# Reading a nanobody interface on an ASCH domain-containing protein

The target is an ASCH domain-containing protein from Vagococcus, and the binder is a nanobody.

Target, numbered from its first residue: MTDVIDLWEDFRATSDKSLPLDFTLLQFGNTKEMANDLANLVMTGEKTATSSLVPFNDYRNRKVSEVGDCYLLMGGNKECLAFLQITKTETCSFASITPQFAKEEGDGTFERWLEIHQAYYGHQMTLLGESLQPETKLHCEWFNVIHDLRN

Starting nanobody, numbered the same way and serving as the first reference: QVQLVETGGGLVQTGGSLRLSCKASGRTISTYAMGWFRQAPGKERDFVAKISWDGSKTTYADSVKGRFTISRDNASNMVYLLMNNLKPEDTAVYYCAAGIFLRIGDGLEELYRYWGQGTQVTVSS

The predicted pose of the binder on its target:
Amino acid sequence: MTDVIDLWEDFRATSDKSLPLDFTLLQFGNTKEMANDLANLVMTGEKTATSSLVPFNDYRNRKVSEVGDCYLLMGGNKECLAFLQITKTETCSFASITPQFAKEEGDGTFERWLEIHQAYYGHQMTLLGESLQPETKLHCEWFNVIHDLRN
Amino acid sequence: QVQLVETGGGLVQTGGSLRLSCKASGRTISTYAMGWFRQAPGKERDFVAKISWDGSKTTYADSVKGRFTISRDNASNMVYLLMNNLKPEDTAVYYCAAGIFLRIGDGLEELYRYWGQGTQVTVSS
Repeated sequence: MTDVIDLWEDFRATSDKSLPLDFTLLQFGNTKEMANDLANLVMTGEKTATSSLVPFNDYRNRKVSEVGDCYLLMGGNKECLAFLQITKTETCSFASITPQFAKEEGDGTFERWLEIHQAYYGHQMTLLGESLQPETKLHCEWFNVIHDLRN
Repeated sequence: QVQLVETGGGLVQTGGSLRLSCKASGRTISTYAMGWFRQAPGKERDFVAKISWDGSKTTYADSVKGRFTISRDNASNMVYLLMNNLKPEDTAVYYCAAGIFLRIGDGLEELYRYWGQGTQVTVSS
């Protein structure tokens, strides 16, 4: 793996903006193929948001993003693609997700978003001994690419 | 870069207590995962304890649960390991470590990149 701390420090040193000291490494998706696909959607500007299941985050004691948090986006081969910065976060209910958010997450249509996430979040809730409900909370995050590392 | 210096090691009798300290410099530790590890002679380095960035969650190796307590003071850039009811098998060099977070899908893991030089803890019978 490339020394990602050097990449971050080099970017901070050349940026006119005040940036946080820390960042998190980020791979979308759990497989190499999904990671490549989702990363490509980010790099083309089609994916500008992501969501996660609040009860599952709580169970795993996962730190959720805050506005200003930075990520180093990796592809499925662990290549360094871009720095991202969180621009907005929101706690939403599953039932409140809109067609616009489905597009921003990169799934195209609300129908495809719903199909994928009913299956994915439904499975996660089953692992907790519960079921996915309309009022089940999601943590929604929006982000920008603030530096393209492919150059 | 963050630099880590451990203090508080020494010789103690079985059943005794020690408090290890780790002072960070160069960067504030509020941005890092923090943990303690140890290495006994002729053995690999073992996990001892880790603490979340805000101090709200702690994780311990089974061998030290109930006896050791990790804490952090982000304002003073310090991490601590309180070791009670020490046993001869706790004898080791203890290392403070700082890492970055790795997010894969819905998972979050720690990658420990920075290490102190260690402090010796010796527990005599």

The structures and the outcomes below are all computed; no laboratory experiment has tested any of them.

## CDR3 and the target's L25–Q27 strand

Q: L111 sits in the nanobody's CDR3 and only lightly touches target L25 and K78. What does the substitution L111E do?

A: The mutant scores above the reference, and L111E is carried forward. E111 still makes only light contact with target L25 and K78, so the clearest change is in character: a nonpolar side chain becomes a negative one near a positive lysine. That charge match probably helps. Elsewhere, binder R27 now packs on target I5, and binder R103 on target Y71.

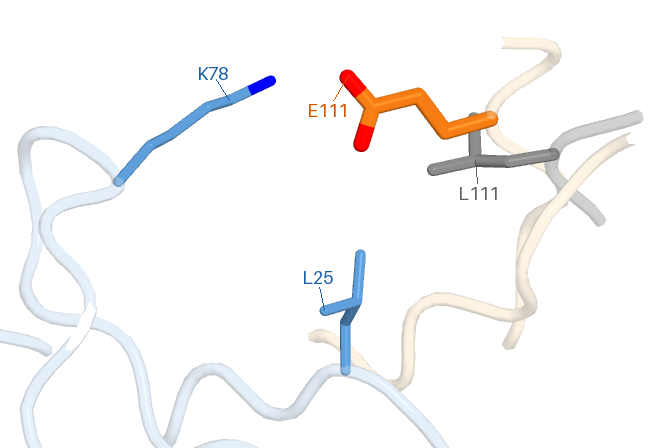
L111E on the binder, with the old side chain in gray, the new one in orange and target residues L25 and K78 in blue. Dashes in these pictures mark polar contacts in a single prediction; only those that persist from model to model count as bonds in the text.

Q: S30 in CDR1 has no steady target contact. In CDR3, G105 pairs backbone to backbone with target Q27 and G29, while R113 brushes target M1 and V4. What follows from S30M/G105K/R113I?

A: This mutant is predicted to bind far worse, so the reference stays as it was. The model does not settle on a reliable placement, and the new contacts cannot be read. Lysine puts a long, charged side chain where glycine had none, which may be hard to accommodate, but the three substitutions arrive together and none can be singled out.

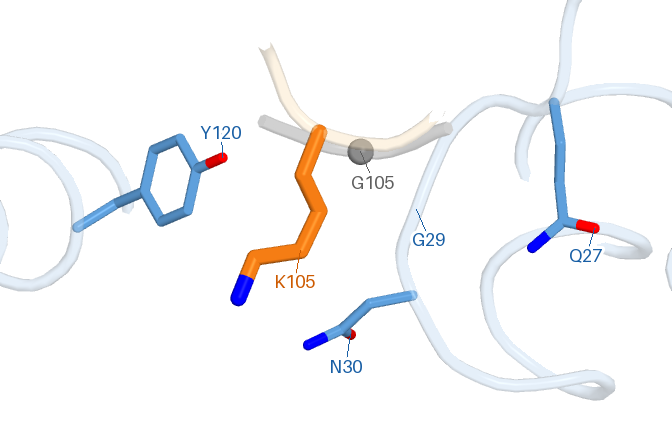
G105K on the binder, with target residues Q27, G29, N30 and Y120.

Q: S52 in CDR2 has no steady target contact. In CDR3, F101 shares a backbone-to-backbone hydrogen bond with target L25, and L102 packs on that same residue. How does S52N/F101L/L102I fare?

A: Predicted affinity rises, and all three substitutions join the reference. N52 still has no steady contact, L101 keeps the backbone bond, and I102 packs on target M74 as well as L25. Both CDR3 replacements remain nonpolar, in keeping with target L25, but the trio is not separated here, so the source of the gain stays open.

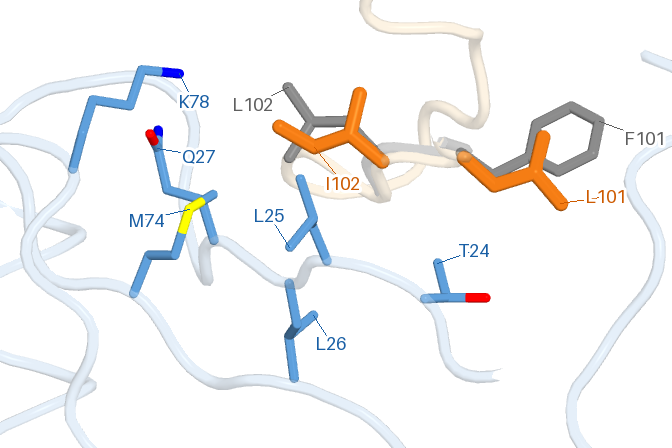
F101L and L102I on the binder, with target residues T24, L25, L26, Q27, M74 and K78.

## CDR1, CDR3 and the target's acidic and basic residues

Q: R27 in CDR1 packs on target I5 and E9 and forms a salt bridge with target D6. In CDR3, L101 bonds backbone to backbone with target L25, and Y114 packs on and hydrogen-bonds to target D3. What does R27K/L101I/Y114H do?

A: The modelled interface deteriorates badly, and the reference is kept. K27 holds on to I5 and D6 but loses E9. I101 keeps its backbone bond and adds target T24. H114 hardly meets D3 any more, and binder R103 loses target Y71. The weakened contact at 114 may contribute, though the three substitutions cannot be told apart.

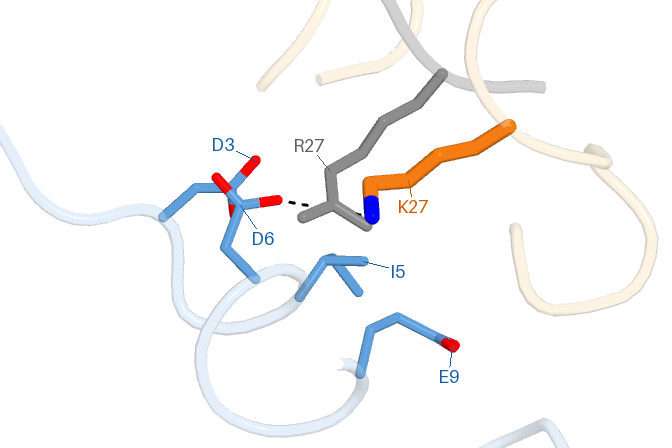
R27K on the binder, with target residues D3, I5, D6 and E9.

Q: Y32 in CDR1 packs on target I5. D106 in CDR3 makes backbone hydrogen bonds to target R60 and R62, hydrogen-bonds to Y120 and Q124, and packs on Y120. E111 lightly touches L25 and K78. What is the result of Y32R/D106R/E111W?

A: The result is a predicted loss, and none of the three is kept. R32 swaps I5 for a salt bridge with target D22, and W111 packs on L25. R106 keeps the backbone bond to R62 and the packing on Y120, but loses the other hydrogen bonds. Placing a positive side chain near two target arginines is probably unfavorable, although the joint change does not prove it.

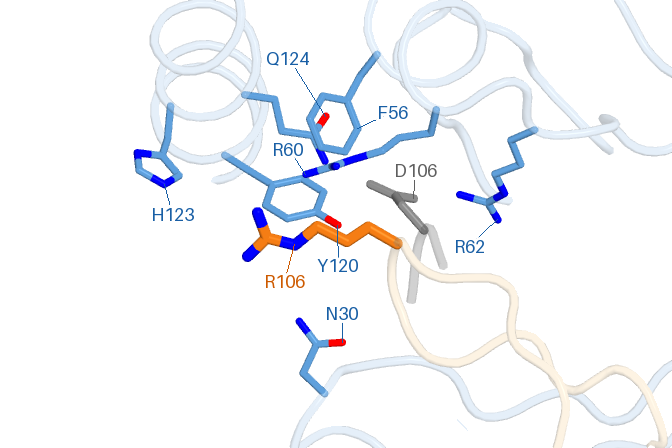
D106R on the binder, with target residues N30, F56, R60, R62, Y120, H123 and Q124.

Q: I102 in CDR3 packs on target L25 and M74. What happens when I102L is made alone?

A: The mutant scores level with the reference, which keeps I102. L102 still packs on L25 but loses M74, while binder E111 gains a salt bridge with target K78. Isoleucine and leucine are alike in size and polarity, which probably explains the small effect; the M74 contact does not look decisive.

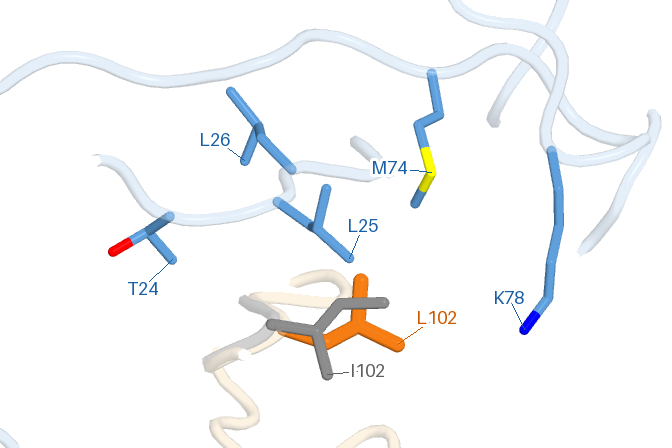
I102L on the binder, with target residues T24, L25, L26, M74 and K78.

Q: Now L101, I102 and Y114 change together, with the contacts to target L25, M74 and D3 at stake. What does L101I/I102N/Y114N do?

A: Predicted affinity falls, and the reference is unchanged. I101 keeps its backbone bond to L25 and adds T24, N102 keeps L25 but not M74, and N114 has no steady contact. Binder R103 also loses target S65 and Y71. Polar asparagine is likely a poorer match than isoleucine for nonpolar L25, but the loss belongs to the whole set.

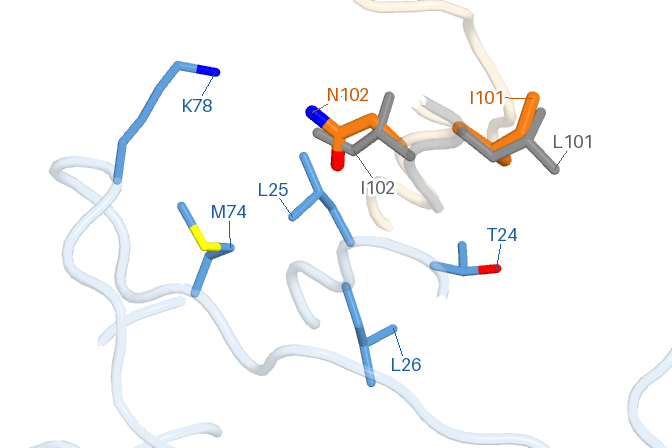
L101I and I102N on the binder, with target residues T24, L25, L26, M74 and K78.

Q: R27 meets target I5, D6 and E9; I104 in CDR3 packs on target Q27; D106 bonds with target R60, R62, Y120 and Q124. How does R27A/I104L/D106N compare?

A: It is predicted to bind far worse, and the reference stands. No trustworthy placement emerges, so the fate of each contact is unknown. D106N removes a negative charge near two target arginines, a plausible part of the harm, but no substitution is isolated.

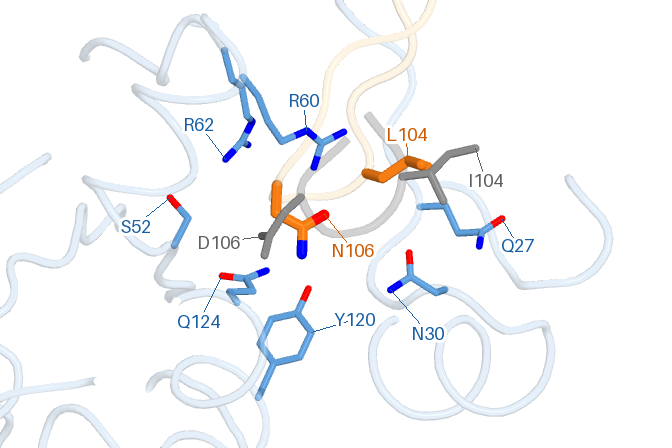
I104L and D106N on the binder, laid onto the earlier design's pose, with target residues Q27, N30, S52, R60, R62, Y120 and Q124.

Q: Y32 in CDR1 packs on target I5. What does Y32V do by itself?

A: There is essentially no predicted change, and Y32 stays in the reference. V32 also packs on I5. A smaller nonpolar side chain apparently serves this contact about as well as the aromatic one.

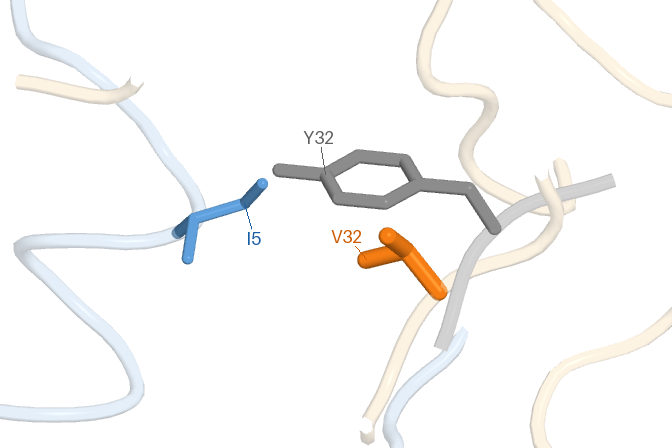
Y32V on the binder, with target residue I5.

Q: L101 offers target L25 its backbone, I104 packs on target Q27, and R113 lightly touches target V4 and L25. What does L101V/I104L/R113N bring?

A: It brings a large predicted loss, and nothing is carried forward. The predicted pose is too uncertain to show what the new residues touch. Two of the substitutions exchange one nonpolar side chain for another, so a simple change in polarity cannot account for them; the contacts leave the result unexplained.

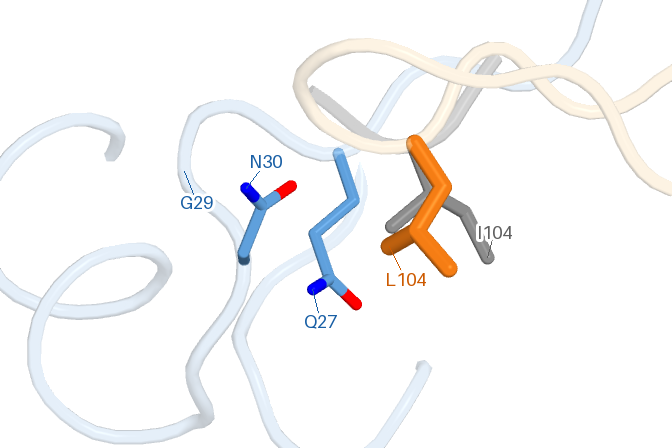
I104L on the binder, with target residues Q27, G29 and N30.

Q: G105 pairs with the backbone of target Q27, D106 reaches target R60, R62, Y120 and Q124, and E111 lies near target L25 and K78. What does G105Y/D106R/E111W do?

A: The mutant scores far below the reference, which does not change. Again the model gives no dependable pose. Tyrosine is much bulkier than glycine and may not fit beside the target, while R106 again brings positive charge toward target arginines. The shares of blame cannot be divided.

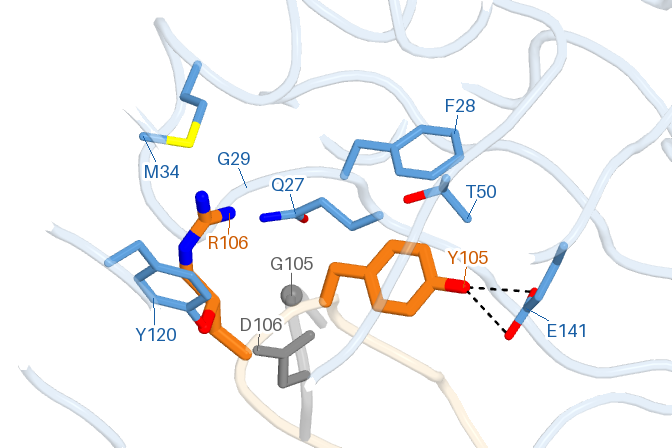
G105Y and D106R on the binder, with target residues Q27, F28, G29, M34, T50, Y120 and E141.

## CDR1 and the target's first helix, with the ends of CDR3

Q: T31 in CDR1 packs on target L21. In CDR3, I100 packs on target I5 and L25, and G105 pairs with the backbone of target Q27. What does T31R/I100L/G105S do?

A: The modelled interface improves, and all three substitutions enter the reference. R31 packs on I5 and forms a salt bridge with target D22, and L100 keeps both of its contacts. S105 keeps the Q27 pairing and adds hydrogen bonds to the backbone of target G29 and N30. A small polar side chain seems to suit position 105, though the gain is shared by all three. Binder Q1, V2 and R27 also pick up target D3.

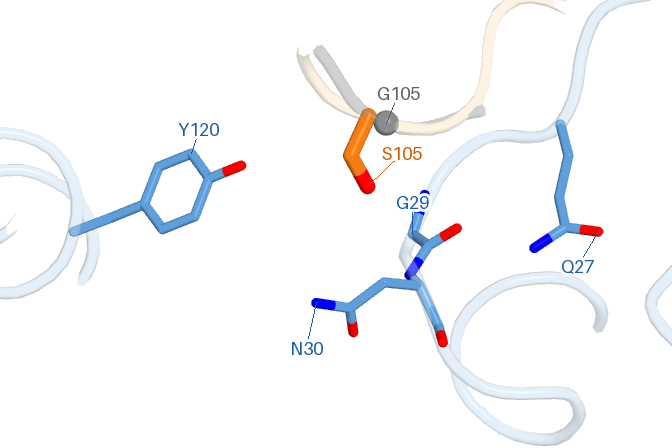
G105S on the binder, with target residues Q27, G29, N30 and Y120.

Q: R27 now forms salt bridges with target D3 and D6, and Y32 hydrogen-bonds to D3; both pack on target I5. R103 in CDR3 pairs with the backbone of target L25 and Q27, packs on L26 and Y71, hydrogen-bonds to S65 and Y71, and forms a salt bridge with E141. What does R27Y/Y32M/R103G do?

A: Predicted affinity falls sharply, and the reference is retained. The pose is not reliable enough to read. R103G removes the positive side chain that pairs with target E141, probably a serious loss, but it is not tested alone.

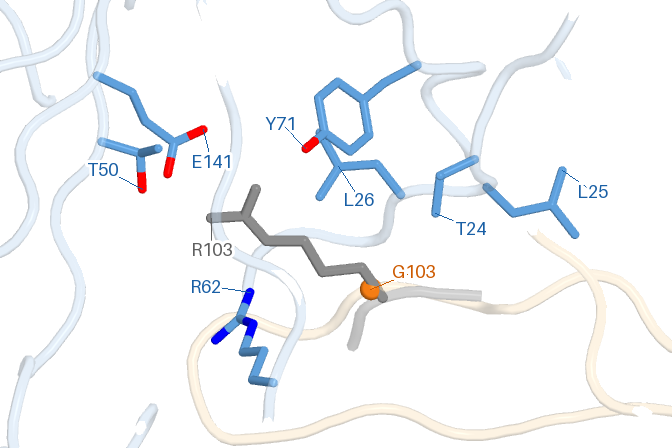
R103G on the binder, with target residues T24, L25, L26, T50, R62, Y71 and E141.

Q: What if R27 alone is reversed in charge, as R27D?

A: The prediction hardly moves, and R27 remains. D27 loses both salt bridges and only grazes I5, while binder V2 and Y32 lose their hydrogen bonds to target D3. Small gains appear at target T24, M74 and G29. Reversing charge beside acidic residues would be expected to hurt, so the contacts do not fully explain this tolerance.

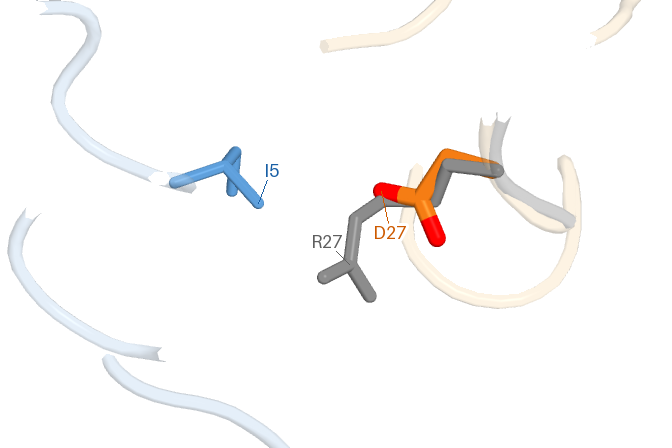
R27D on the binder, with the old binder laid onto the new pose and target residue I5.

Q: I29 in CDR1 has no steady target contact. Can I29V matter?

A: It is predicted to bind better, and I29V is carried forward. V29 does not touch the target steadily either. Its neighbors shift: binder V2 packs on target D3, T28 hydrogen-bonds to D3, and R27 gains a salt bridge with target D10 while losing the one with D3. Valine is slightly smaller than isoleucine, which may let CDR1 settle differently, but the contacts give no direct reason.

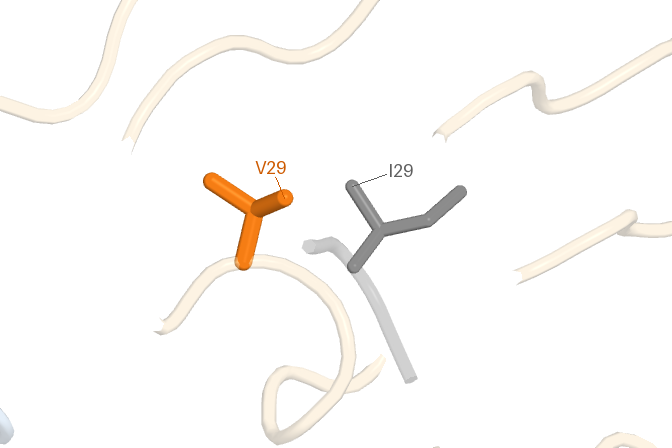
I29V on the binder, with no target residue close enough to be drawn.

Q: R113 in CDR3 packs on target V4 and hydrogen-bonds to the backbone of target K78. What does R113F do?

A: The outcome is a predicted loss, and R113 stays. F113 packs on target L25 instead. A nonpolar ring cannot replace arginine's hydrogen bond, a likely reason for the drop. In CDR1, R27 loses D10 and T28 loses D3, while binder Y114 gains a hydrogen bond to D3.

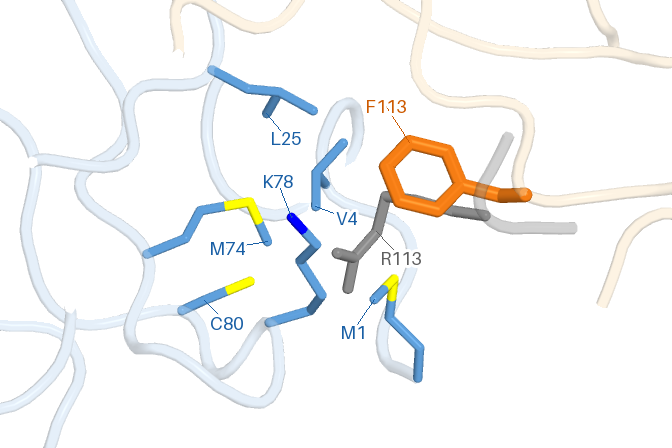
R113F on the binder, with target residues M1, V4, L25, M74, K78 and C80.

Q: R31 packs on target I5, E9 and L21, forms salt bridges with E9 and D22, and hydrogen-bonds to the backbone of L21. What does R31E do?

A: The mutant and the reference come out about even, so R31 stays. E31 keeps only I5 and brings its negative charge near target E9. Binder Q1 and V2 gain contacts with D3, which may offset part of the loss, but the contacts do not settle why the change is tolerated.

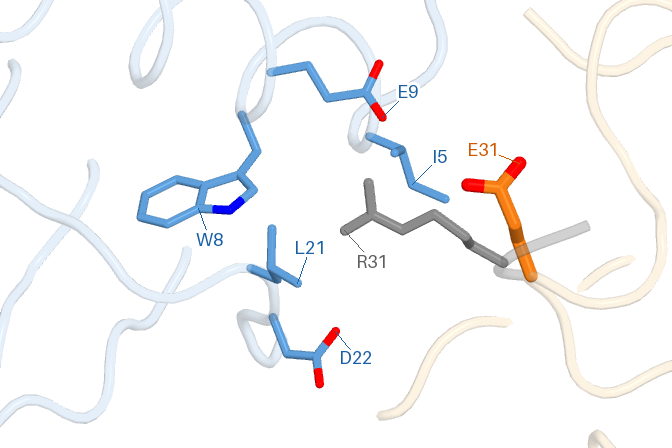
R31E on the binder, with target residues I5, W8, E9, L21 and D22.

## The finished interface

The overall best is the I29V mutant, which also carries L111E, S52N, F101L, L102I, T31R, I100L and G105S. It is predicted to bind far better than the starting nanobody.

Final nanobody: QVQLVETGGGLVQTGGSLRLSCKASGRTVSRYAMGWFRQAPGKERDFVAKINWDGSKTTYADSVKGRFTISRDNASNMVYLLMNNLKPEDTAVYYCAAGLLIRISDGLEEEYRYWGQGTQVTVSS

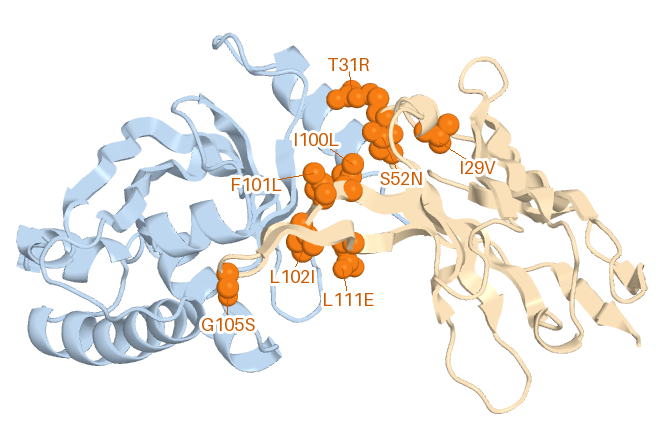
The whole final complex, with the target in pale blue, the binder in pale orange and the side chains that differ from the start as orange spheres.

## What this target wants from a binder

The predictions favor a CDR3 that runs along target L25–Q27. Position 101 contributes through its backbone, and leucine is the side chain in the best design. Position 102 wants a nonpolar side chain, with isoleucine and leucine about equal. R103 links the strand to target E141, S65 and Y71, and is best kept. Position 105 appears to need something small, glycine or serine; lysine and tyrosine appear only in mutants that fare far worse. D106 suits its place beside target R60, R62, Y120 and Q124, and both asparagine and arginine there accompany losses. Those warnings, like the ones against changing I104 or Y114, come from combined substitutions and remain tentative.

Single substitutions give firmer guidance: the predictions prefer glutamate to leucine at 111, near target K78, and arginine to phenylalanine at 113.

CDR1 is more forgiving. Y32V, R27D and R31E each leave the prediction about level, so the salt bridges to the target's acidic residues look helpful at most, not essential. Yet I29V helps without touching the target, a reminder that a contact list does not tell the whole story.